# Side-chain variation in a minibinder against PerR

The target was the peroxide-responsive repressor PerR from Lachnospiraceae, with the sequence: MNLKRSKQRDSIKEFLASRKDHPTADIVYMNVRQSFPNISLGTVYRNLTLLADIGEITRLRVGDGIDHFDYDTSPHYHFVCSMCGSVSDLNLPVSSKMTEAAKEGFEGEIEGQVTYFYGRCNKCIQKSGCQSALQHGLPD

The starting design was a 65-residue minibinder: NAAKLDFIARFLVIARRILINLFRQAADAIEAGDEARTRERIEQIRSDVRSHIQDLEDDLNAPDQ

A model of the two together, with the target as the first chain:
Amino acid sequence: MNLKRSKQRDSIKEFLASRKDHPTADIVYMNVRQSFPNISLGTVYRNLTLLADIGEITRLRVGDGIDHFDYDTSPHYHFVCSMCGSVSDLNLPVSSKMTEAAKEGFEGEIEGQVTYFYGRCNKCIQKSGCQSALQHGLPD
Amino acid sequence: NAAKLDFIARFLVIARRILINLFRQAADAIEAGDEARTRERIEQIRSDVRSHIQDLEDDLNAPDQ
Repeated sequence: MNLKRSKQRDSIKEFLASRKDHPTADIVYMNVRQSFPNISLGTVYRNLTLLADIGEITRLRVGDGIDHFDYDTSPHYHFVCSMCGSVSDLNLPVSSKMTEAAKEGFEGEIEGQVTYFYGRCNKCIQKSGCQSALQHGLPD
Repeated sequence: NAAKLDFIARFLVIARRILINLFRQAADAIEAGDEARTRERIEQIRSDVRSHIQDLEDDLNAPDQ
């Protein structure tokens, strides 16, 4: 395995570990290139995909067409701002009750579920009259 | 083929966001009258466009799976 690639992957993990805002691949790329100026976006994206595939990080797909990444792989819920697209953790205990209720009378095998909440974050609520023009309210 | 198209679609979304941000940074430097930063941002744009095109070409030229 290439030693430089291991250092690049470690830099990606360290950046994600320092954040709670669930960055997208472009944000990770802009940070990692500060230490690895010749790294390509393709390499960063492939490392993020690898880390998610092996379970060291979580890939979040929250309906905005862009992958978000979370270093915290423990079960927890997310909130998505429909105006600015920010993704944050919710302080909500994880419960199996919804999955258990879904199994009642359902003849299929439920392999999982995905839950995230949508709305307006505090910053977007506080903005004076400035509105995003995006469909379903998520910015680019 | 489906995997290749999925990569291209996701890559283009992200590459667009990077370039929009760099153009915004260049515009900010121009407005501030900061010649050194303006030149730096323009060079970053040129380098990123070249790199993103290369990433796409590499993926398109990779053997089909």

The site on PerR was largely helical. Target residues A25, Y29, L41 and Y45, with I66 from a loop, offered nonpolar and aromatic surface, while T24, D26, R33, S40 and R46 offered polar and charged groups. The binder addressed this site with its first and second helices. All structures and binding outcomes described here came from computation, not from experiment. Each mutant carried a single mutation and was compared with the incumbent, the best design up to that point, from which it was made.

## I14->L

In the starting design, I14 on the binder's first helix lay against target A25, D26 and L41. Changing it to leucine gave a much higher predicted affinity, and this mutant became the incumbent. L14 still met target A25 and D26 but now reached Y45 and I66 in place of L41. The two side chains have the same size, so the gain probably came from shape, with leucine branching farther from the backbone.

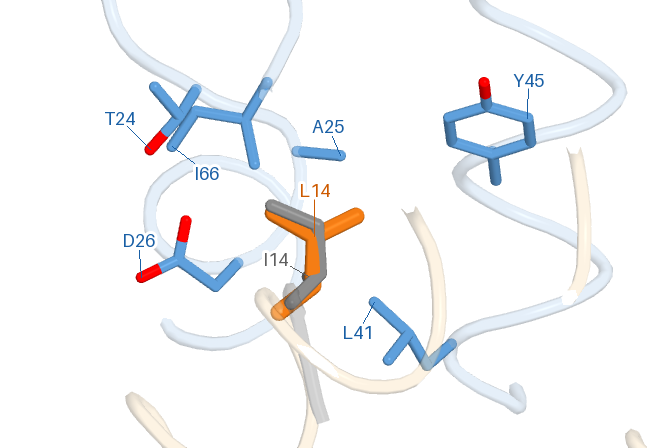
Binder mutation I14->L, with the old side chain in gray, the new one in orange, and target T24, A25, D26, L41, Y45 and I66 in blue. Only one of the repeated predictions is pictured each time, with dashes for its possible hydrogen bonds; a bond that most other predictions lack is treated as absent in the text.

## A15->I

The neighbouring binder residue, A15, only grazed target L41. With isoleucine here, predicted affinity was far lower, and alanine was retained. The larger side chain engaged L41 no better. Although binder F11 gained contact with target G42, hydrogen bonds from binder D48 to target Y29 and from binder D55 to target S40 disappeared. The added bulk may have shifted how the second helix sat on the target.

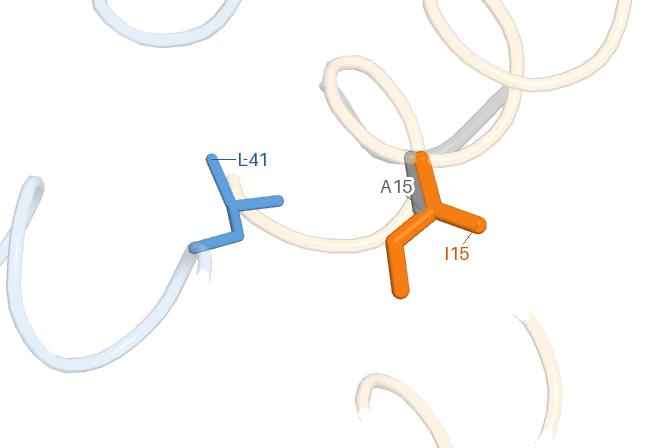
Binder mutation A15->I beside target L41.

## I18->V

Binder I18, which rested on target D26, Y29, M30 and L41 in the incumbent, was shortened to valine. Predicted affinity rose, and V18 was carried forward with L14. Valine gave up M30 and kept the other partners. A smaller nonpolar group may have fitted this part of the first helix more comfortably against the target, though the contacts alone did not explain the gain.

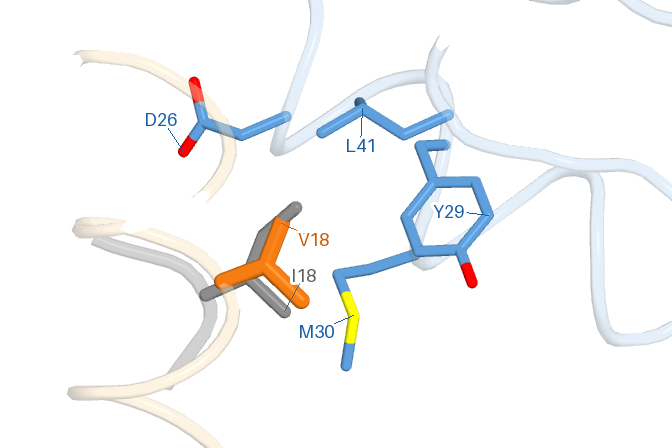
Binder mutation I18->V among target D26, Y29, M30 and L41.

## D48->Y

On the binder's second helix, D48 formed a hydrogen bond with target Y29 and a salt bridge with target R33. Tyrosine in its place lowered predicted affinity sharply, so the incumbent stood. The new ring leaned against Y29 without either polar interaction, and binder H52 lost touch with target L41. A new salt bridge from binder D59 to target R46 did not compensate. The missing hydrogen bond, the bulk of the ring, or both were plausible causes.

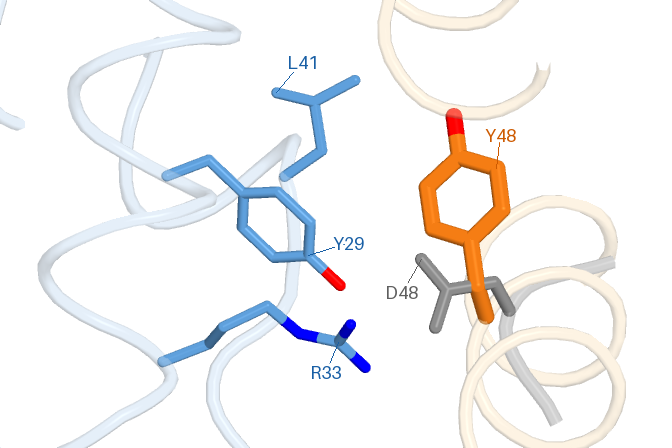
Binder mutation D48->Y with target Y29, R33 and L41.

## D48->N

The same binder aspartate, partner to target Y29 and R33, was next exchanged for asparagine, which is similar in size but neutral. Predicted affinity was essentially unchanged, and D48 stayed. N48 preserved the hydrogen bond to Y29 while losing the salt bridge. Read alongside the tyrosine mutant, this suggested that a compact hydrogen-bonding group mattered more here than negative charge.

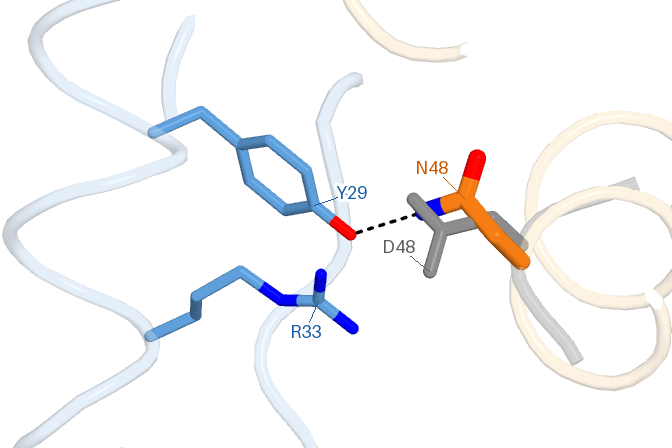
Binder mutation D48->N next to target Y29 and R33.

## F11->Q

Binder F11, on the first helix, covered target L41 and G42. The glutamine mutant had lower predicted affinity and was set aside. Q11 touched target Y45 instead, and binder D59 again paired with target R46. Because glycine leaves backbone surface exposed, a flat ring can lie close over it and an adjacent leucine, and a flexible polar amide was probably a poorer cover for that patch.

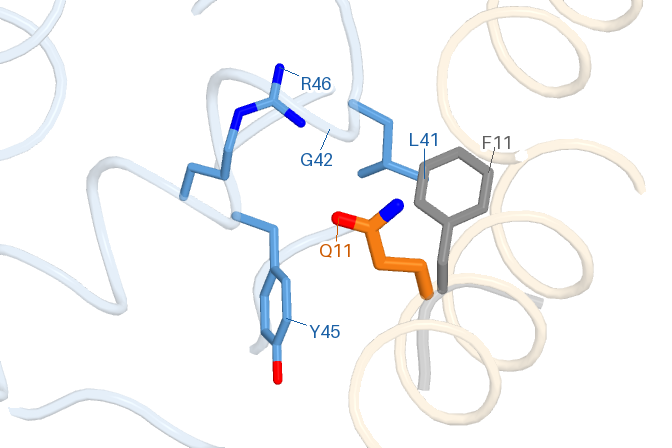
Binder mutation F11->Q with target L41, G42, Y45 and R46.

## R17->Y

R17, also on the binder's first helix, hydrogen-bonded to target T24, formed a salt bridge with D26, and lay along D26 and I66. When it became tyrosine, predicted affinity fell steeply, and arginine was kept. Y17 remained against D26 and I66 but made neither polar interaction, which likely accounted for the loss. The salt bridge between binder D59 and target R46 appeared here too.

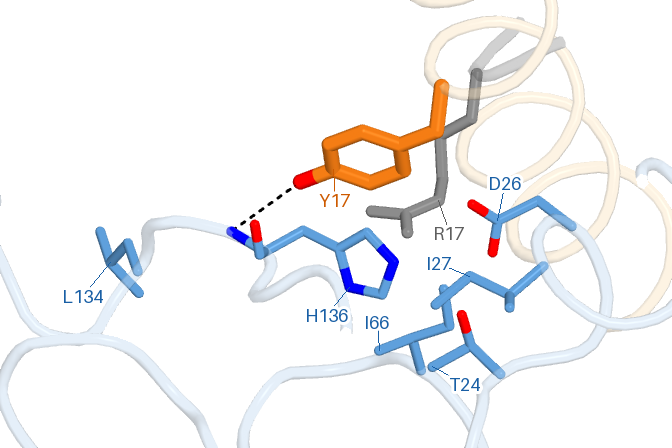
Binder mutation R17->Y with target residues including T24, D26, I27 and I66.

## Q25->M

Farther along the first helix, binder Q25 made only glancing contact with target M30. Methionine at this position produced a much lower predicted affinity and was not adopted. The mutant could not be placed reliably on the target, so there were no trustworthy contacts from which to infer a cause.

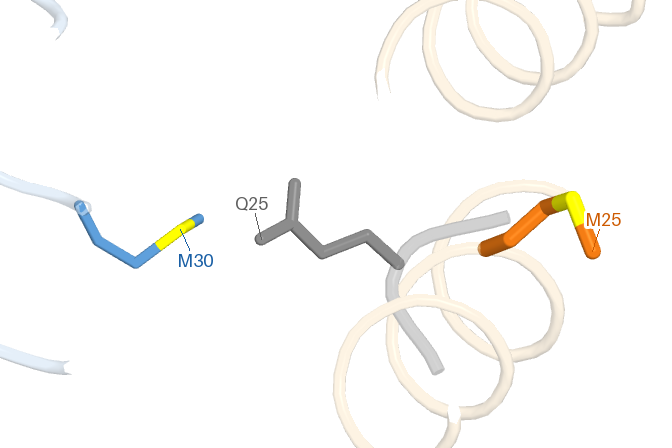
Binder mutation Q25->M near target M30, with the mutant overlaid on the incumbent's pose.

## R17->T

Threonine, short and bearing a hydroxyl, was substituted for binder R17, whose target partners were T24, D26 and I66. The result was a large drop in predicted affinity, leaving the incumbent in place. T17 touched only D26, with no hydrogen bond to T24 and no salt bridge. It presumably lacked both the reach and the charge of arginine, and new salt bridges from binder D55 and D59 to target R46 did not make up the difference.

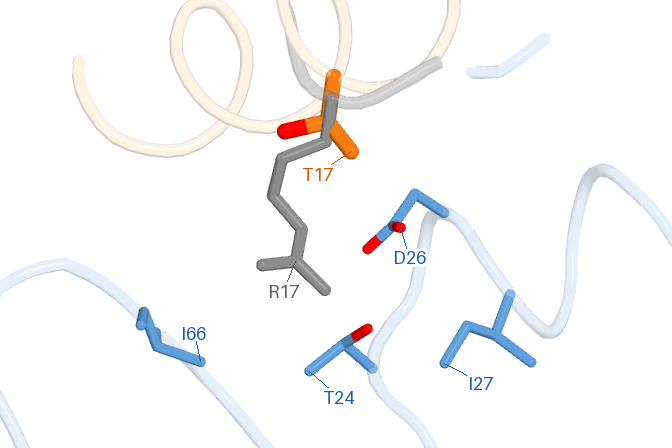
Binder mutation R17->T with target T24, D26, I27 and I66.

## R10->A

Binder R10, on the first helix, formed a salt bridge with target D67 while lying near the like charge of target R61. Truncation to alanine raised predicted affinity, and A10 joined L14 and V18 in the incumbent. Its methyl group settled against target Y45, and binder V13 gained contact with target I66. Relief of repulsion, together with closer nonpolar contact, appeared to outweigh the lost salt bridge.

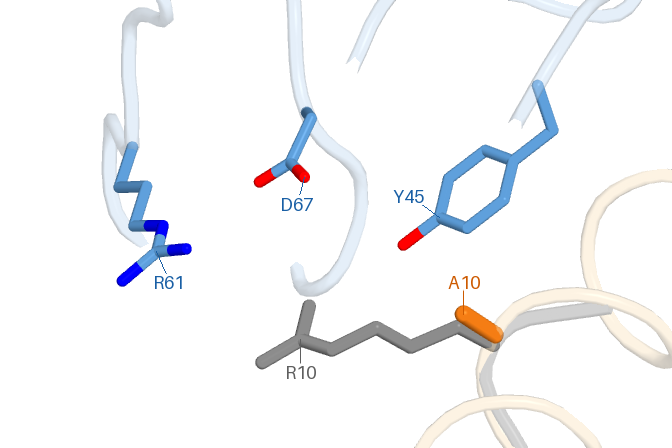
Binder mutation R10->A among target Y45, R61 and D67.

## H52->F

In the new incumbent, H52 on the binder's second helix touched target L41. Replacing it with phenylalanine left predicted affinity about the same, and histidine remained. F52 met target Y29 as well as L41, and binder N21 reached target M30, but binder V18 lost its contact with L41. These changes may have cancelled out, with either ring serving about equally well.

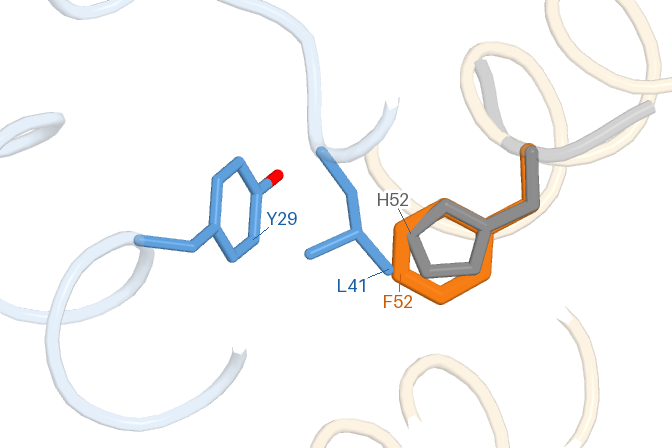
Binder mutation H52->F beside target Y29 and L41.

## L14->A

By this stage binder L14 contacted target A25, D26, L41, Y45 and I66. Predicted affinity was lower when it was cut back to alanine, so leucine was retained. A14 reached only L41 and Y45, and binder R17 lost its hydrogen bond to target T24. A methyl group probably left this nonpolar space underfilled, and leucine may also have helped to position the nearby arginine.

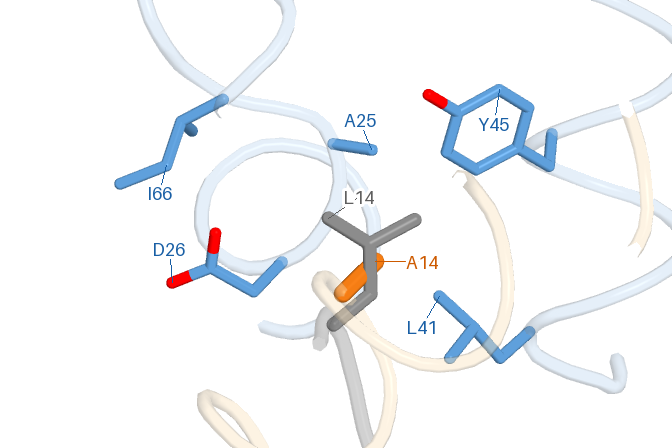
Binder mutation L14->A with target A25, D26, L41, Y45 and I66.

## D55->L

Binder D55, on the second helix, sat against target G42 and hydrogen-bonded to its backbone and to target S40. The leucine mutant fell far below the incumbent in predicted affinity and was dropped. L55 merely brushed G42. Binder A10 and L14 also lost contact with target Y45 and L41, respectively, while binder Q44 met target R33. A leucine side chain cannot accept hydrogen bonds, and losing this polar anchor may have let the binder shift.

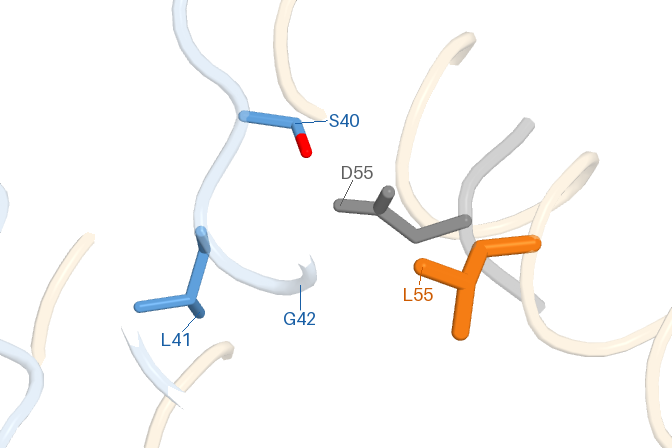
Binder mutation D55->L near target S40, L41 and G42.

## S51->H

One turn earlier on the same helix, binder S51 came just within reach of target S40. Histidine here made predicted affinity much lower, and serine stayed. H51 formed no consistent contact with the target. There may have been too little room for a ring, but the contacts did not account for so large a loss.

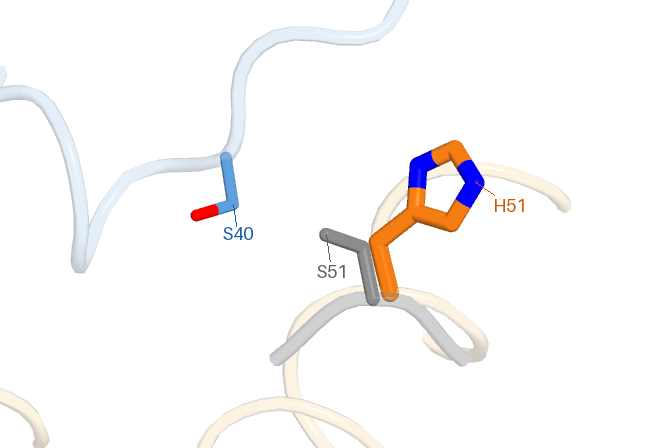
Binder mutation S51->H beside target S40.

## D55->E

Binder D55, hydrogen-bonded to target S40 and the G42 backbone, was lengthened by a methylene group to glutamate. Predicted affinity declined, and the incumbent held. E55 kept those hydrogen bonds but rested against S40 instead of G42. Their survival could explain why the loss was milder than with leucine, while the longer, more flexible side chain probably made them at a greater conformational cost than aspartate.

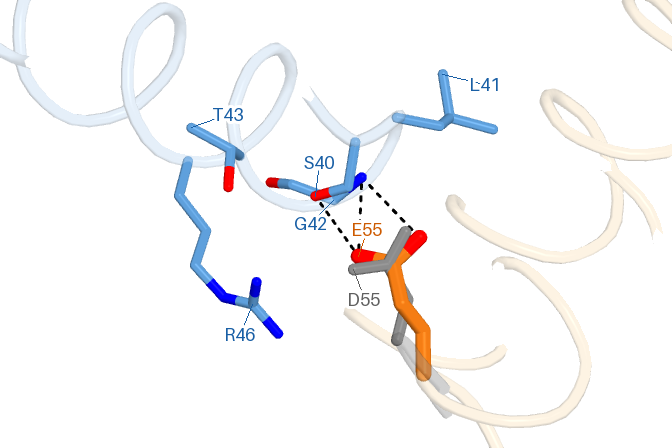
Binder mutation D55->E with target S40, L41, G42, T43 and R46.

## R17->H

Histidine was introduced in place of binder R17, which engaged target T24, D26 and I66. This mutant showed lower predicted affinity and was not carried forward. H17 touched only D26, without a salt bridge. Binder V18 gained contact with target M30, but binder A10 and V13 parted from target Y45 and I66, respectively. Shorter and mostly neutral, histidine likely could not reproduce the polar interactions of arginine. The contacts did not show why its penalty was smaller than those of tyrosine and threonine, which were tried on an earlier incumbent.

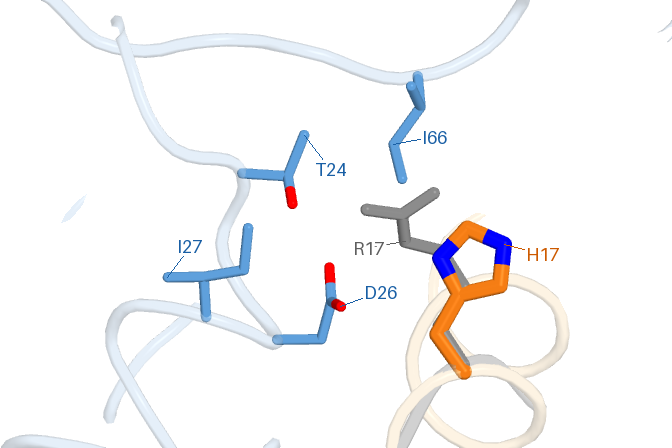
Binder mutation R17->H with target T24, D26, I27 and I66.

## R10->A/I14->L/I18->V

The best design overall carried R10->A/I14->L/I18->V. Its predicted affinity was much higher than that of the starting design, and its interface was modelled with confidence.

Its sequence was: NAAKLDFIAAFLVLARRVLINLFRQAADAIEAGDEARTRERIEQIRSDVRSHIQDLEDDLNAPDQ

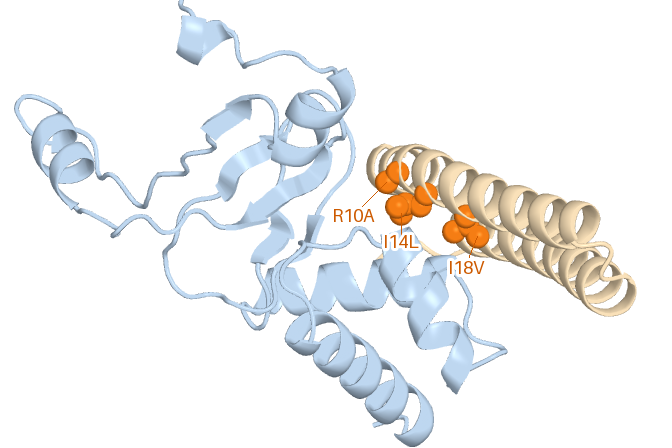
The whole final complex, with the target in pale blue, the binder in pale orange, and the side chains changed by R10->A/I14->L/I18->V as orange spheres.

On the binder's first helix, the predictions favored nonpolar side chains matched in size and shape to the target surface around L41, Y45 and I66. Leucine was preferred to isoleucine or alanine at position 14, valine to isoleucine at 18, and phenylalanine to glutamine at 11. At position 10, near target R61, alanine was preferred to arginine, whereas at 17 only arginine, among the residues tried, made the polar interactions with target T24 and D26. Binder F7, V13 and L22 extended the contact surface but were not varied.

On the second helix, the predictions favored short hydrogen-bonding side chains: aspartate at binder position 55 for target S40 and the G42 backbone, and aspartate or asparagine at 48 for target Y29. Binder position 52 accepted histidine or phenylalanine against target L41. The salt bridge from binder D59 to target R46 was present in the final design, but its appearance in several mutants of lower predicted affinity made it a poor guide on its own. The changes to avoid, by these predictions, were removing the polar anchors at binder positions 17, 48 and 55, lengthening the acid at 55, and placing isoleucine, methionine or histidine at the marginal positions 15, 25 and 51, respectively, where little contact with the target did not mean freedom to mutate.